# Substitutions in a nanobody against a DUF4362 protein

The target was a DUF4362 domain-containing protein from Domibacillus.

Target sequence: MNRGMVNVLCSLFFIAGCSNDNNVQSHNNNVGEVVNKHNDIQNLEALDTFIKRAKIKKEDTVNYIEYGIEGQRGVTTLTSKEDNIHVSSSVDKKFIEEYSCKDIAIDIENGSDNYVLKQCTGDFEGTRDIPLLTVSK

Starting nanobody, numbered sequentially: EVQLVESGGGVVQPGGSLRLSCVASRIITNLNAVAWYRQTPGNQRDWLATIFRGGRTKYADSVKGRFTVSRDNAKNTVYLQMNSLRPEDTALYYCRDGFFDYWGQGTLVTVSS

Modelled complex:
């Protein structure tokens, strides 16, 4: 009887999805951020974690933040849900574009890991692959 | 380090067309944008067009309808298709990596009879 209460405070709604409500709110508070400061990439592990969770169909969100040499702040938000990755981009808080992709993969070449969004559709014709980030080793 | 190389410039008659290429040594992955500019002697560089990572495009009014920017991500290449060229399109054309502020050497376009 008390076993569910030990793990999560909201386990009281054991059948009706108490864990869902708590998980959603907890989930949103811990969005990972990958920061690219002029090819100095911090917290890349957050993107790798996002990719692994997306592959096992766990809902997740990650922000990829990059800075231009004139101080522009670009934010690309990836959201995994229902076998789909939604992508939304802004620069200095102004919307640029959005699209949806089937997958994200790492193409490893000599000296580089290339993170590429796969099978993307949006306000363009057809399906395309969209590169996100290149990490030089 | 990313290097940008413009090519495809040349001499063309009024009303003609040219396609410029901007090739990156690696993936063009910076701040969602690659832009084309042009410069005539004694003047500042004028913005012409931008293509974003996902393919959205924006154009300066002076070239809208005549110029088309596109990208081929598999080839790490951005193109500027220039149609209905006029003598006032004569300039040195540059592509710019949006976040690293790199300017190549440019490629010269001359529109002259």
């Amino acid at each position: 009887m008390n076993r569910g209460m030990v793990n999560v405070l909201c386990s009281l709604f054991f059948i009706a999805g108490c864990s869902n409500d708590n998980n959603v709110q907890s989930h949103n508070n811990n969005v990972g951020e990958v920061v690219n400061k002029h090819n100095d990439i911090q917290n890349l592990e957050a993107l790798d974690t996002f990719i692994k969770r997306a592959k096992i169909k766990k809902e997740d969100t990650v922000n990829y933040i990059e800075y231009g040499i004139e101080g522009q702040r670009g934010v690309t938000t990836l959201t995994s849900k229902e076998d789909n990755i939604h992508v939304s981009s802004s620069v200095d808080k102004k919307f640029i574009e959005e699209y949806s992709c089937k997958d994200i993969a790492i193409d490893i070449e000599n000296g580089s890991d290339n993170y590429v969004l796969k099978q993307c559709t949006g306000d363009f014709e057809g399906t395309r692959d969209i590169p996100l980030l290149t990490v030089s080793k | 380090e990313v290097q940008l190389v413009e090519s495809g410039g040349g001499v063309v008659q009024p009303g003609g067309s040219l396609r410029l290429s901007c090739v990156a040594s690696r993936i063009i992955t910076n701040l969602n944008a690659v832009a084309w500019y042009r410069q005539t002697p004694g003047n500042q560089r004028d913005w012409l067009a931008t293509i974003f990572r996902g393919g959205r495009t924006k154009y300066a009014d002076s070239v809208k309808g005549r110029f088309t920017v596109s990208r081929d991500n598999a080839k790490n290449t951005v193109y500027l298709q220039m149609n209905s060229l006029r003598p006032e399109d004569t300039a040195l054309y540059y592509c710019r990596d949006g976040f690293f502020d790199y300017w190549g050497q440019g490629t010269l376009v001359t529109v002259s009879s």

Every statement about binding here came from a prediction, and the structures too were computed rather than measured.

## CDR1 and CDR2 around target Glu66

Modelling p.Leu31Tyr/p.Phe52Val suggested far poorer binding than the starting design, which remained the template. Binder Leu31 had only grazed target Glu66, while binder Phe52 had rested against target Ile96. The variant could not be placed reliably on the target. Valine may have been too short to replace the ring, or tyrosine too bulky for its site, but the two effects could not be separated.

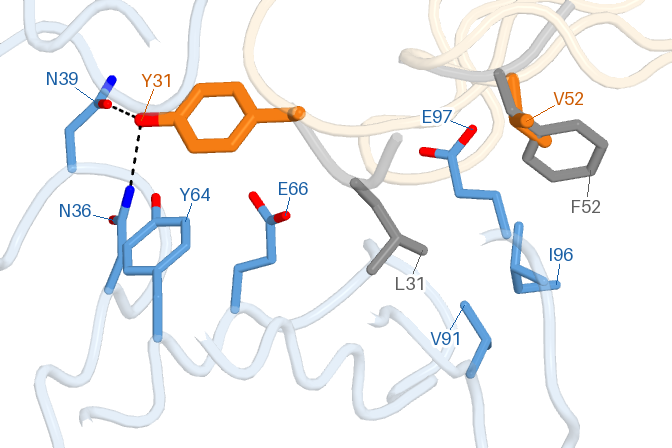
The p.Leu31Tyr/p.Phe52Val sites near target Glu66, Val91 and Ile96, with old side chains gray, new ones orange and target residues blue. Here and below, any dashes link polar atoms that lie close in one sampled model; only those that persist from model to model count as bonds in the text.

The predicted consequence of p.Asn30His was essentially preserved binding. In CDR1, Asn30 had brushed target Glu66, whereas the histidine, in a shifted pose, lay against target Pro131 and hydrogen-bonded to target Thr134. These added contacts brought no evident benefit, and the template stayed as it was.

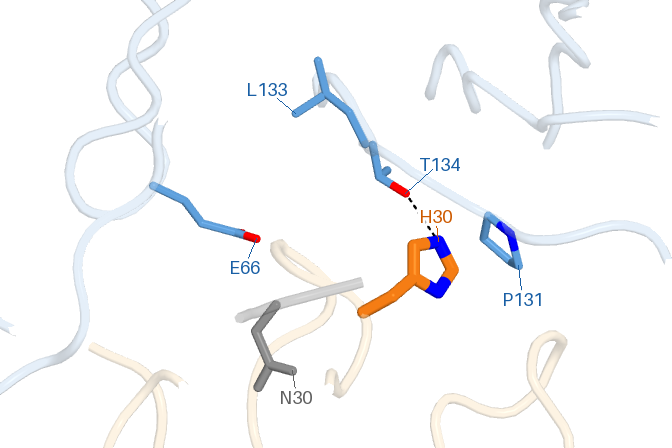
The p.Asn30His site with target Glu66, Pro131 and Thr134.

For p.Arg53Phe, predicted affinity declined steeply from the template. This CDR2 arginine had formed a salt bridge with target Glu66, packed against target Ile130 and Leu132, and made hydrogen bonds involving target Glu97 and Pro131. Phenylalanine offers bulk without charge or side-chain hydrogen bonds, which may explain why no convincing pose emerged.

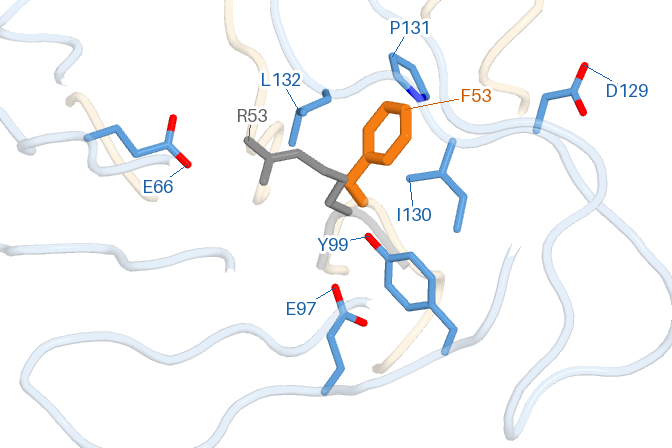
The p.Arg53Phe variant laid onto the template's pose, with target Glu66, Glu97, Ile130 and Leu132.

## CDR2 and the target stretch from Phe124 to Leu132

With p.Thr29Ser/p.Gly55Leu engineered in, the nanobody was predicted to be a tighter partner, and it became the template. The pose shifted, and binder position 29 still touched the target only lightly. Binder Leu55, however, packed against target Phe124 and Arg128, where glycine had offered almost no contact. Burying this nonpolar surface plausibly helped, although neither substitution was tested alone.

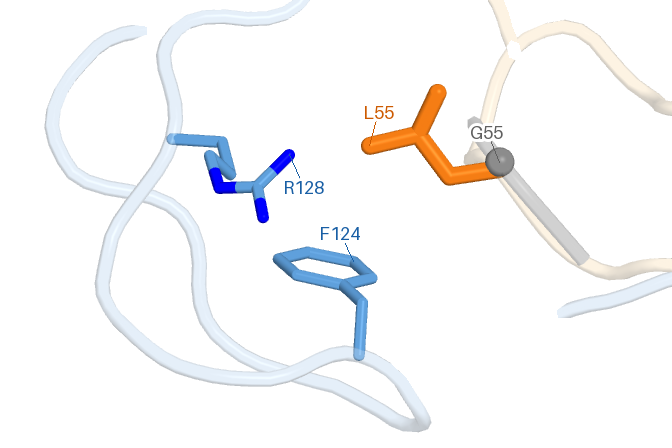
The p.Gly55Leu site with target Phe124 and Arg128, the old binder laid onto the new pose.

Evaluating p.Arg53Leu suggested much poorer binding than this new template. Binder Arg53 had still paired with target Glu66 and leaned on target Ile130 and Leu132. Leucine could in principle supply nonpolar packing but not the salt bridge, and the variant found no dependable placement.

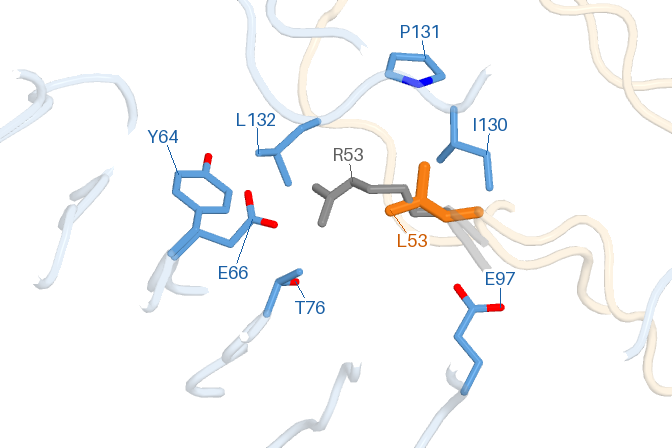
The p.Arg53Leu site with target Glu66, Ile130 and Leu132.

The computed consequence of p.Arg53Met was greatly weakened binding, again without a credible pose. Methionine is long and flexible, making it a fair mimic of the arginine stalk. With aromatic, branched and flexible replacements all rejected, the likeliest missing ingredient was the positive charge facing target Glu66.

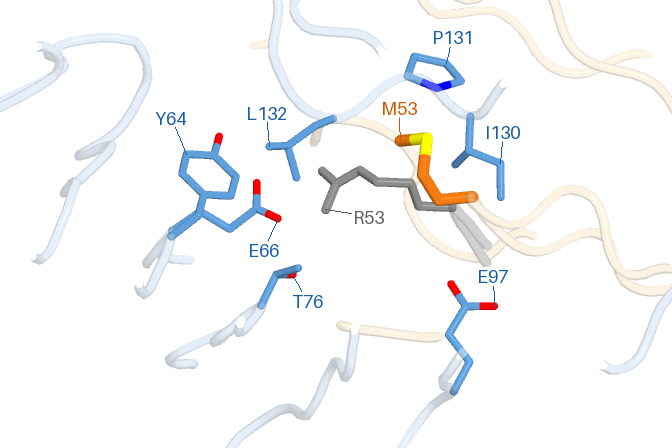
The p.Arg53Met site with target Tyr64, Glu66 and Leu132.

## The target strands carrying Val91, Ile96 and Thr134

Predicted affinity for p.Ile27Arg/p.Phe52Trp improved over the template, and both substitutions were carried forward. In CDR1, Ile27 had lacked a consistent partner, while the longer arginine reached target Thr134. Binder Trp52 covered target Ile96, as phenylalanine had. Binder Ser29 and Arg56 also gained packing against target Pro131 and Ile96, respectively. The wider footprint may have mattered, but the credit could not be divided.

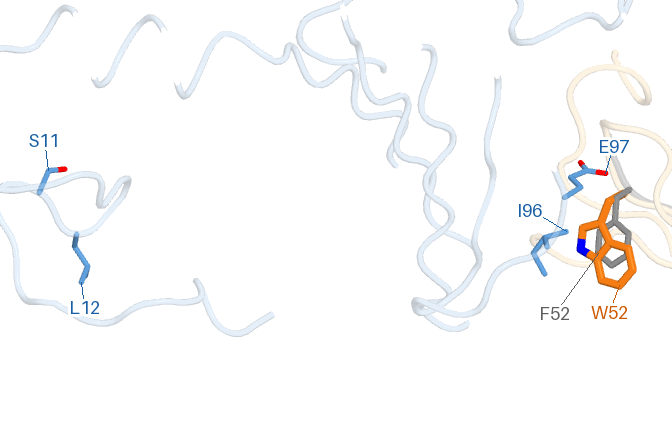
The p.Phe52Trp site with target Leu12, Ile96 and Glu97.

Once p.Asn32Tyr was added, the target was expected to find the nanobody a tighter partner, and this variant became the template. Binder Asn32 had hydrogen-bonded to target Glu66. Tyrosine gave up that bond but kept the packing there and extended to target Val91, suggesting that a broad ring suited this partly nonpolar surface.

The changes spread beyond CDR1. Binder Leu55 reached target Ile130, and framework Arg71 and Asn73 gained hydrogen bonds with target Arg128 and Asp129. Meanwhile, binder Asn30, Arg53 and Arg56 lost their packing against target Thr134, Leu132 and Ile96, respectively.

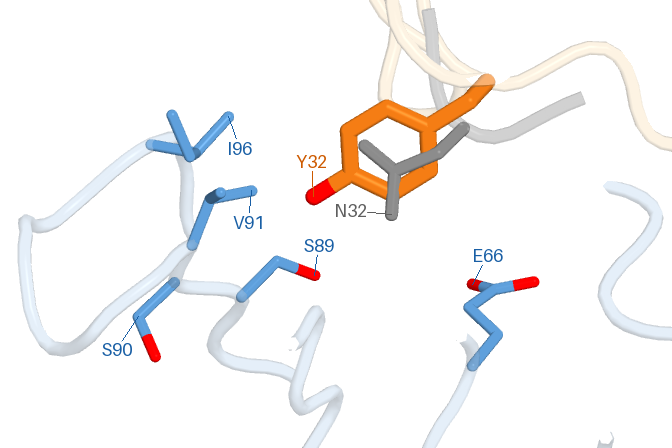
The p.Asn32Tyr site with target Glu66, Ser89 and Val91.

## CDR3 and the neighbouring loops

Modelling p.Ser29Thr/p.Phe100Ile suggested poorer binding, so neither was kept. Binder Thr29 retained the hydrogen bond to target Thr134 and added packing against target Pro131. In CDR3, Phe100 had skimmed target Glu66, Tyr67 and Ile69, whereas isoleucine made no lasting contact. Binder Arg53 regained target Leu132, but binder Leu55 lost target Ile130. This mixed picture did not clearly explain the decline.

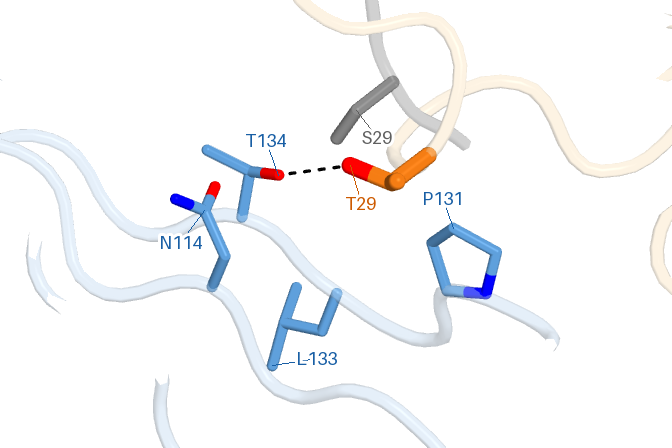
The p.Ser29Thr site with target Pro131, Leu133 and Thr134.

The predicted result of p.Trp52Phe/p.Phe100Tyr was strengthened binding, and the pair entered the template. Binder Tyr100 hydrogen-bonded to target Glu66, plausibly through the hydroxyl that phenylalanine lacked. The restored binder Phe52 kept tryptophan's contacts with target Ile96 and Glu97 and added Leu12 on a target helix. Binder Arg27 and Arg53 also picked up packing against target Thr134 and Leu132. Tryptophan thus appeared dispensable, though each substitution's share remained unknown.

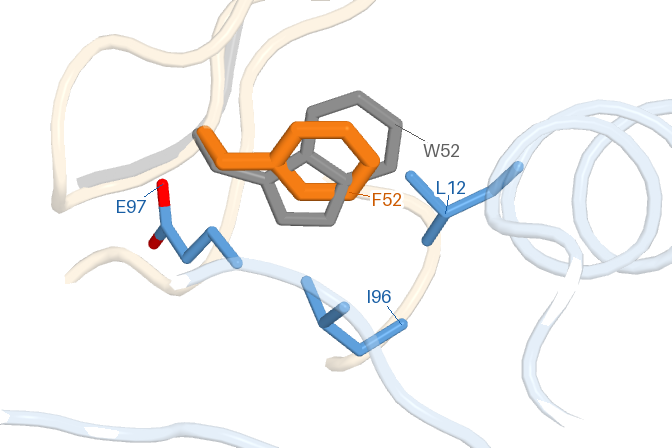
The p.Trp52Phe site with target Leu12, Ile96 and Glu97, the old binder laid onto the new pose.

## The target helix and the turn around Ile69

For p.Phe52Lys/p.Lys58Met, computed affinity fell far below the template, and no trustworthy pose remained. Binder Phe52 had sat against target Leu12, Ile96 and Glu97, and binder Lys58 against target Ile15. Putting a charge between leucine and isoleucine was probably costly, even with a glutamate nearby, but the methionine could also have contributed.

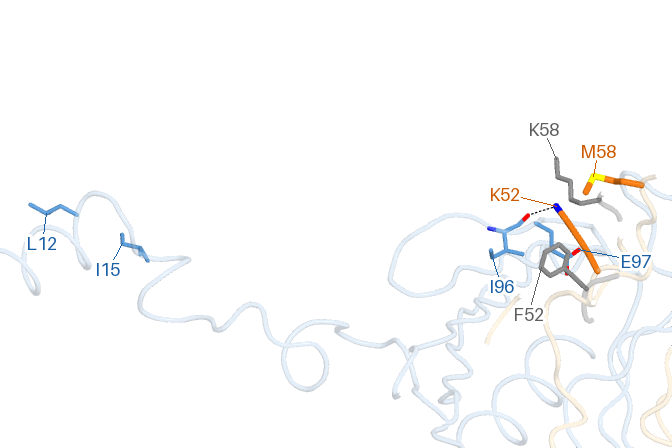
The p.Phe52Lys/p.Lys58Met sites with target Leu12, Ile15 and Ile96.

Carrying p.Phe99Tyr/p.Tyr100Arg, the nanobody was predicted to be a far looser partner, with no well-defined pose, and the pair was dropped. Binder Phe99 had nestled among target Glu66, Tyr67, Gly68, Gln72, Gly74 and Val91, its backbone hydrogen-bonded to that of target Ile69. Such a close fit may have left no room for a hydroxyl. Arginine also replaced the tyrosine that had bonded to target Glu66, and its complementary charge did not rescue the variant.

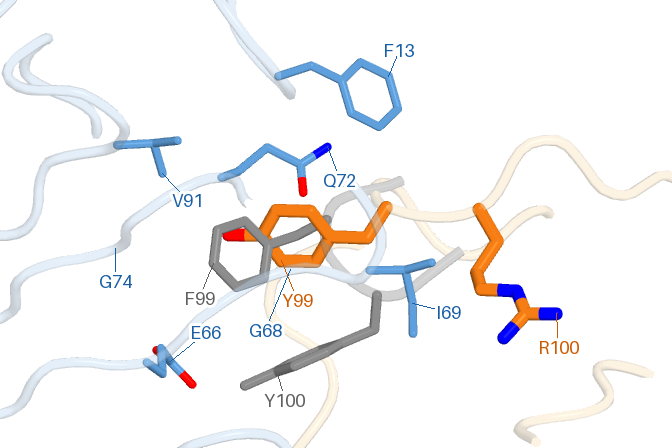
The p.Phe99Tyr/p.Tyr100Arg sites with target Glu66, Gly68, Gly74 and Val91.

## Contacts with target Glu109, Phe124 and Met5

Evaluating p.Arg27Gln/p.Gly54Glu suggested far poorer binding, and the template was retained. By this stage, binder Arg27 had a salt bridge to target Glu109 and a hydrogen bond to target Asn114, while the backbone of binder Gly54 bonded to target Glu97. The variant gave no reliable complex. Losing the salt bridge, or setting a new acid beside target Glu97, could each have been responsible.

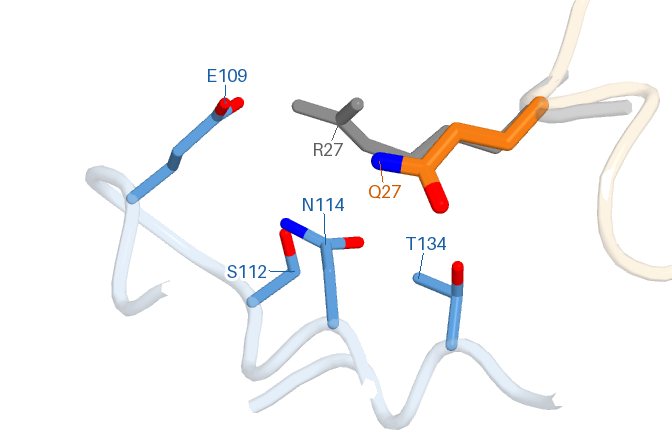
The p.Arg27Gln site with target Glu109, Asn114 and Thr134, the variant laid onto the template's pose.

The modelled consequence of p.Leu55Phe/p.Arg96Gln was weakened binding, so it was set aside. Binder Phe55 met target Phe124, Arg128 and Ile130 just as leucine had, so the ring gained no new partners. In CDR3, Gln96 lost the arginine's contact with target Met5. CDR1 suffered too, as Arg27 let go of target Asn114 and Ser29 of target Leu133.

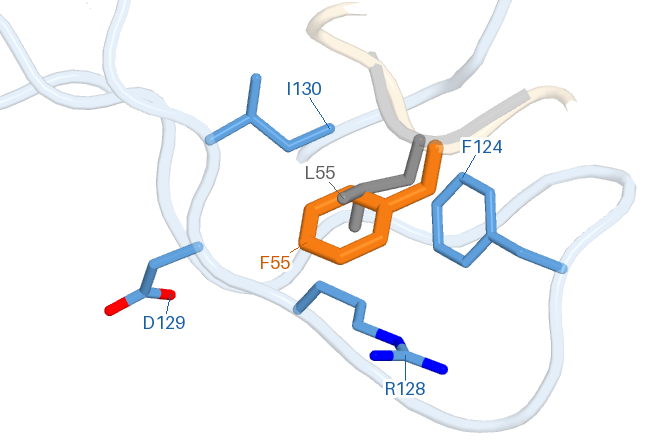
The p.Leu55Phe site with target Phe124, Arg128 and Ile130.

Expected affinity for p.Ser29Gln/p.Leu55Ile declined from the template, which stayed in place. Binder Ser29 had fitted against target Pro131 and Leu133 and hydrogen-bonded to target Thr134, but the longer glutamine made only glancing contacts. Binder Ile55 kept target Phe124 and Ile130 while losing Arg128. Binder Arg27 also parted from target Glu109 and Asn114, perhaps because its loop was disturbed.

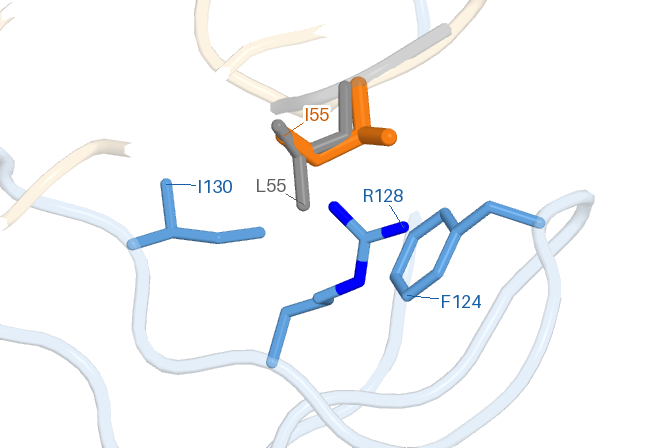
The p.Leu55Ile site with target Phe124, Arg128 and Ile130.

With p.Arg96Asn/p.Phe99Tyr built in, the nanobody was predicted to be a much looser partner, and the variant was discarded. Binder Arg96 had touched target Met5, and binder Phe99 had filled the site around target Gly68 and Gly74. No dependable pose survived. Both variants containing Tyr99 fared this way, which cast suspicion on the hydroxyl, although it was never tested alone.

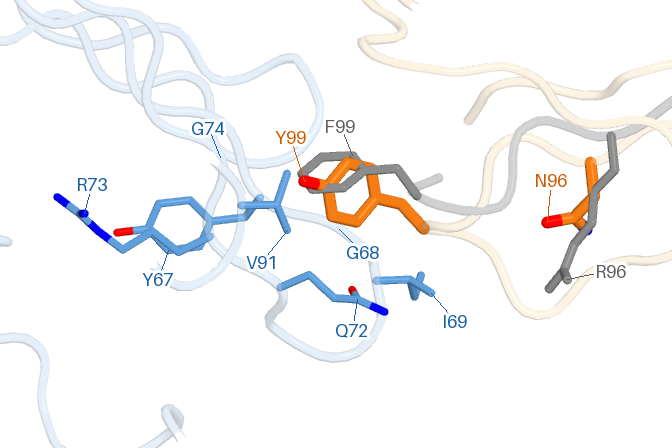
The p.Arg96Asn/p.Phe99Tyr sites with target Gly68, Ile69, Gln72 and Gly74.

## The whole interface

The best design came from the p.Trp52Phe/p.Phe100Tyr variant. It differed from the start by p.Ile27Arg/p.Thr29Ser/p.Asn32Tyr/p.Gly55Leu/p.Phe100Tyr and was predicted to bind far better, with a confidently modelled interface.

Final sequence: EVQLVESGGGVVQPGGSLRLSCVASRRISNLYAVAWYRQTPGNQRDWLATIFRGLRTKYADSVKGRFTVSRDNAKNTVYLQMNSLRPEDTALYYCRDGFYDYWGQGTLVTVSS

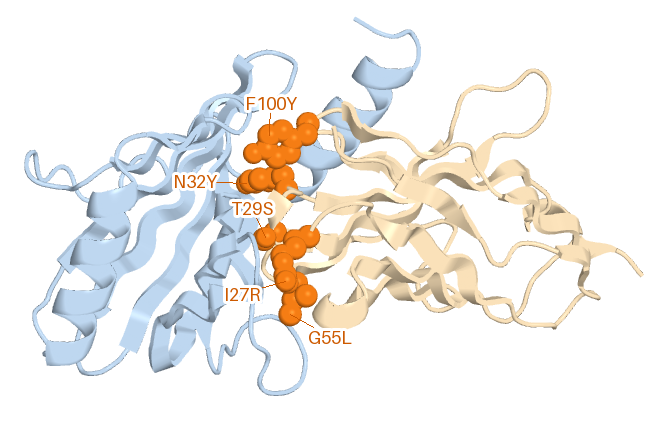
The final complex, target pale blue and binder pale orange, with side chains that differ from the start as orange spheres.

The predictions favored a binder that surrounded target Glu66 with Arg53 for charge, Tyr32 for packing and Tyr100 for hydrogen bonding. The first two had the clearest support, from single substitutions.

Paired substitutions suggested the rest: an aromatic ring at binder position 52 against target Ile96, leucine at 55 against target Phe124 and Arg128, and phenylalanine at 99 over the target's glycines. In CDR1, they favored Arg27 reaching target Glu109 and a small serine at 29 bonding to target Thr134.

Above all, the predictions argued against nonpolar replacements for binder Arg53. With less certainty about the cause, they also disfavored valine or lysine at binder position 52, an acid at 54, shorter amides at 96 and tyrosine at 99.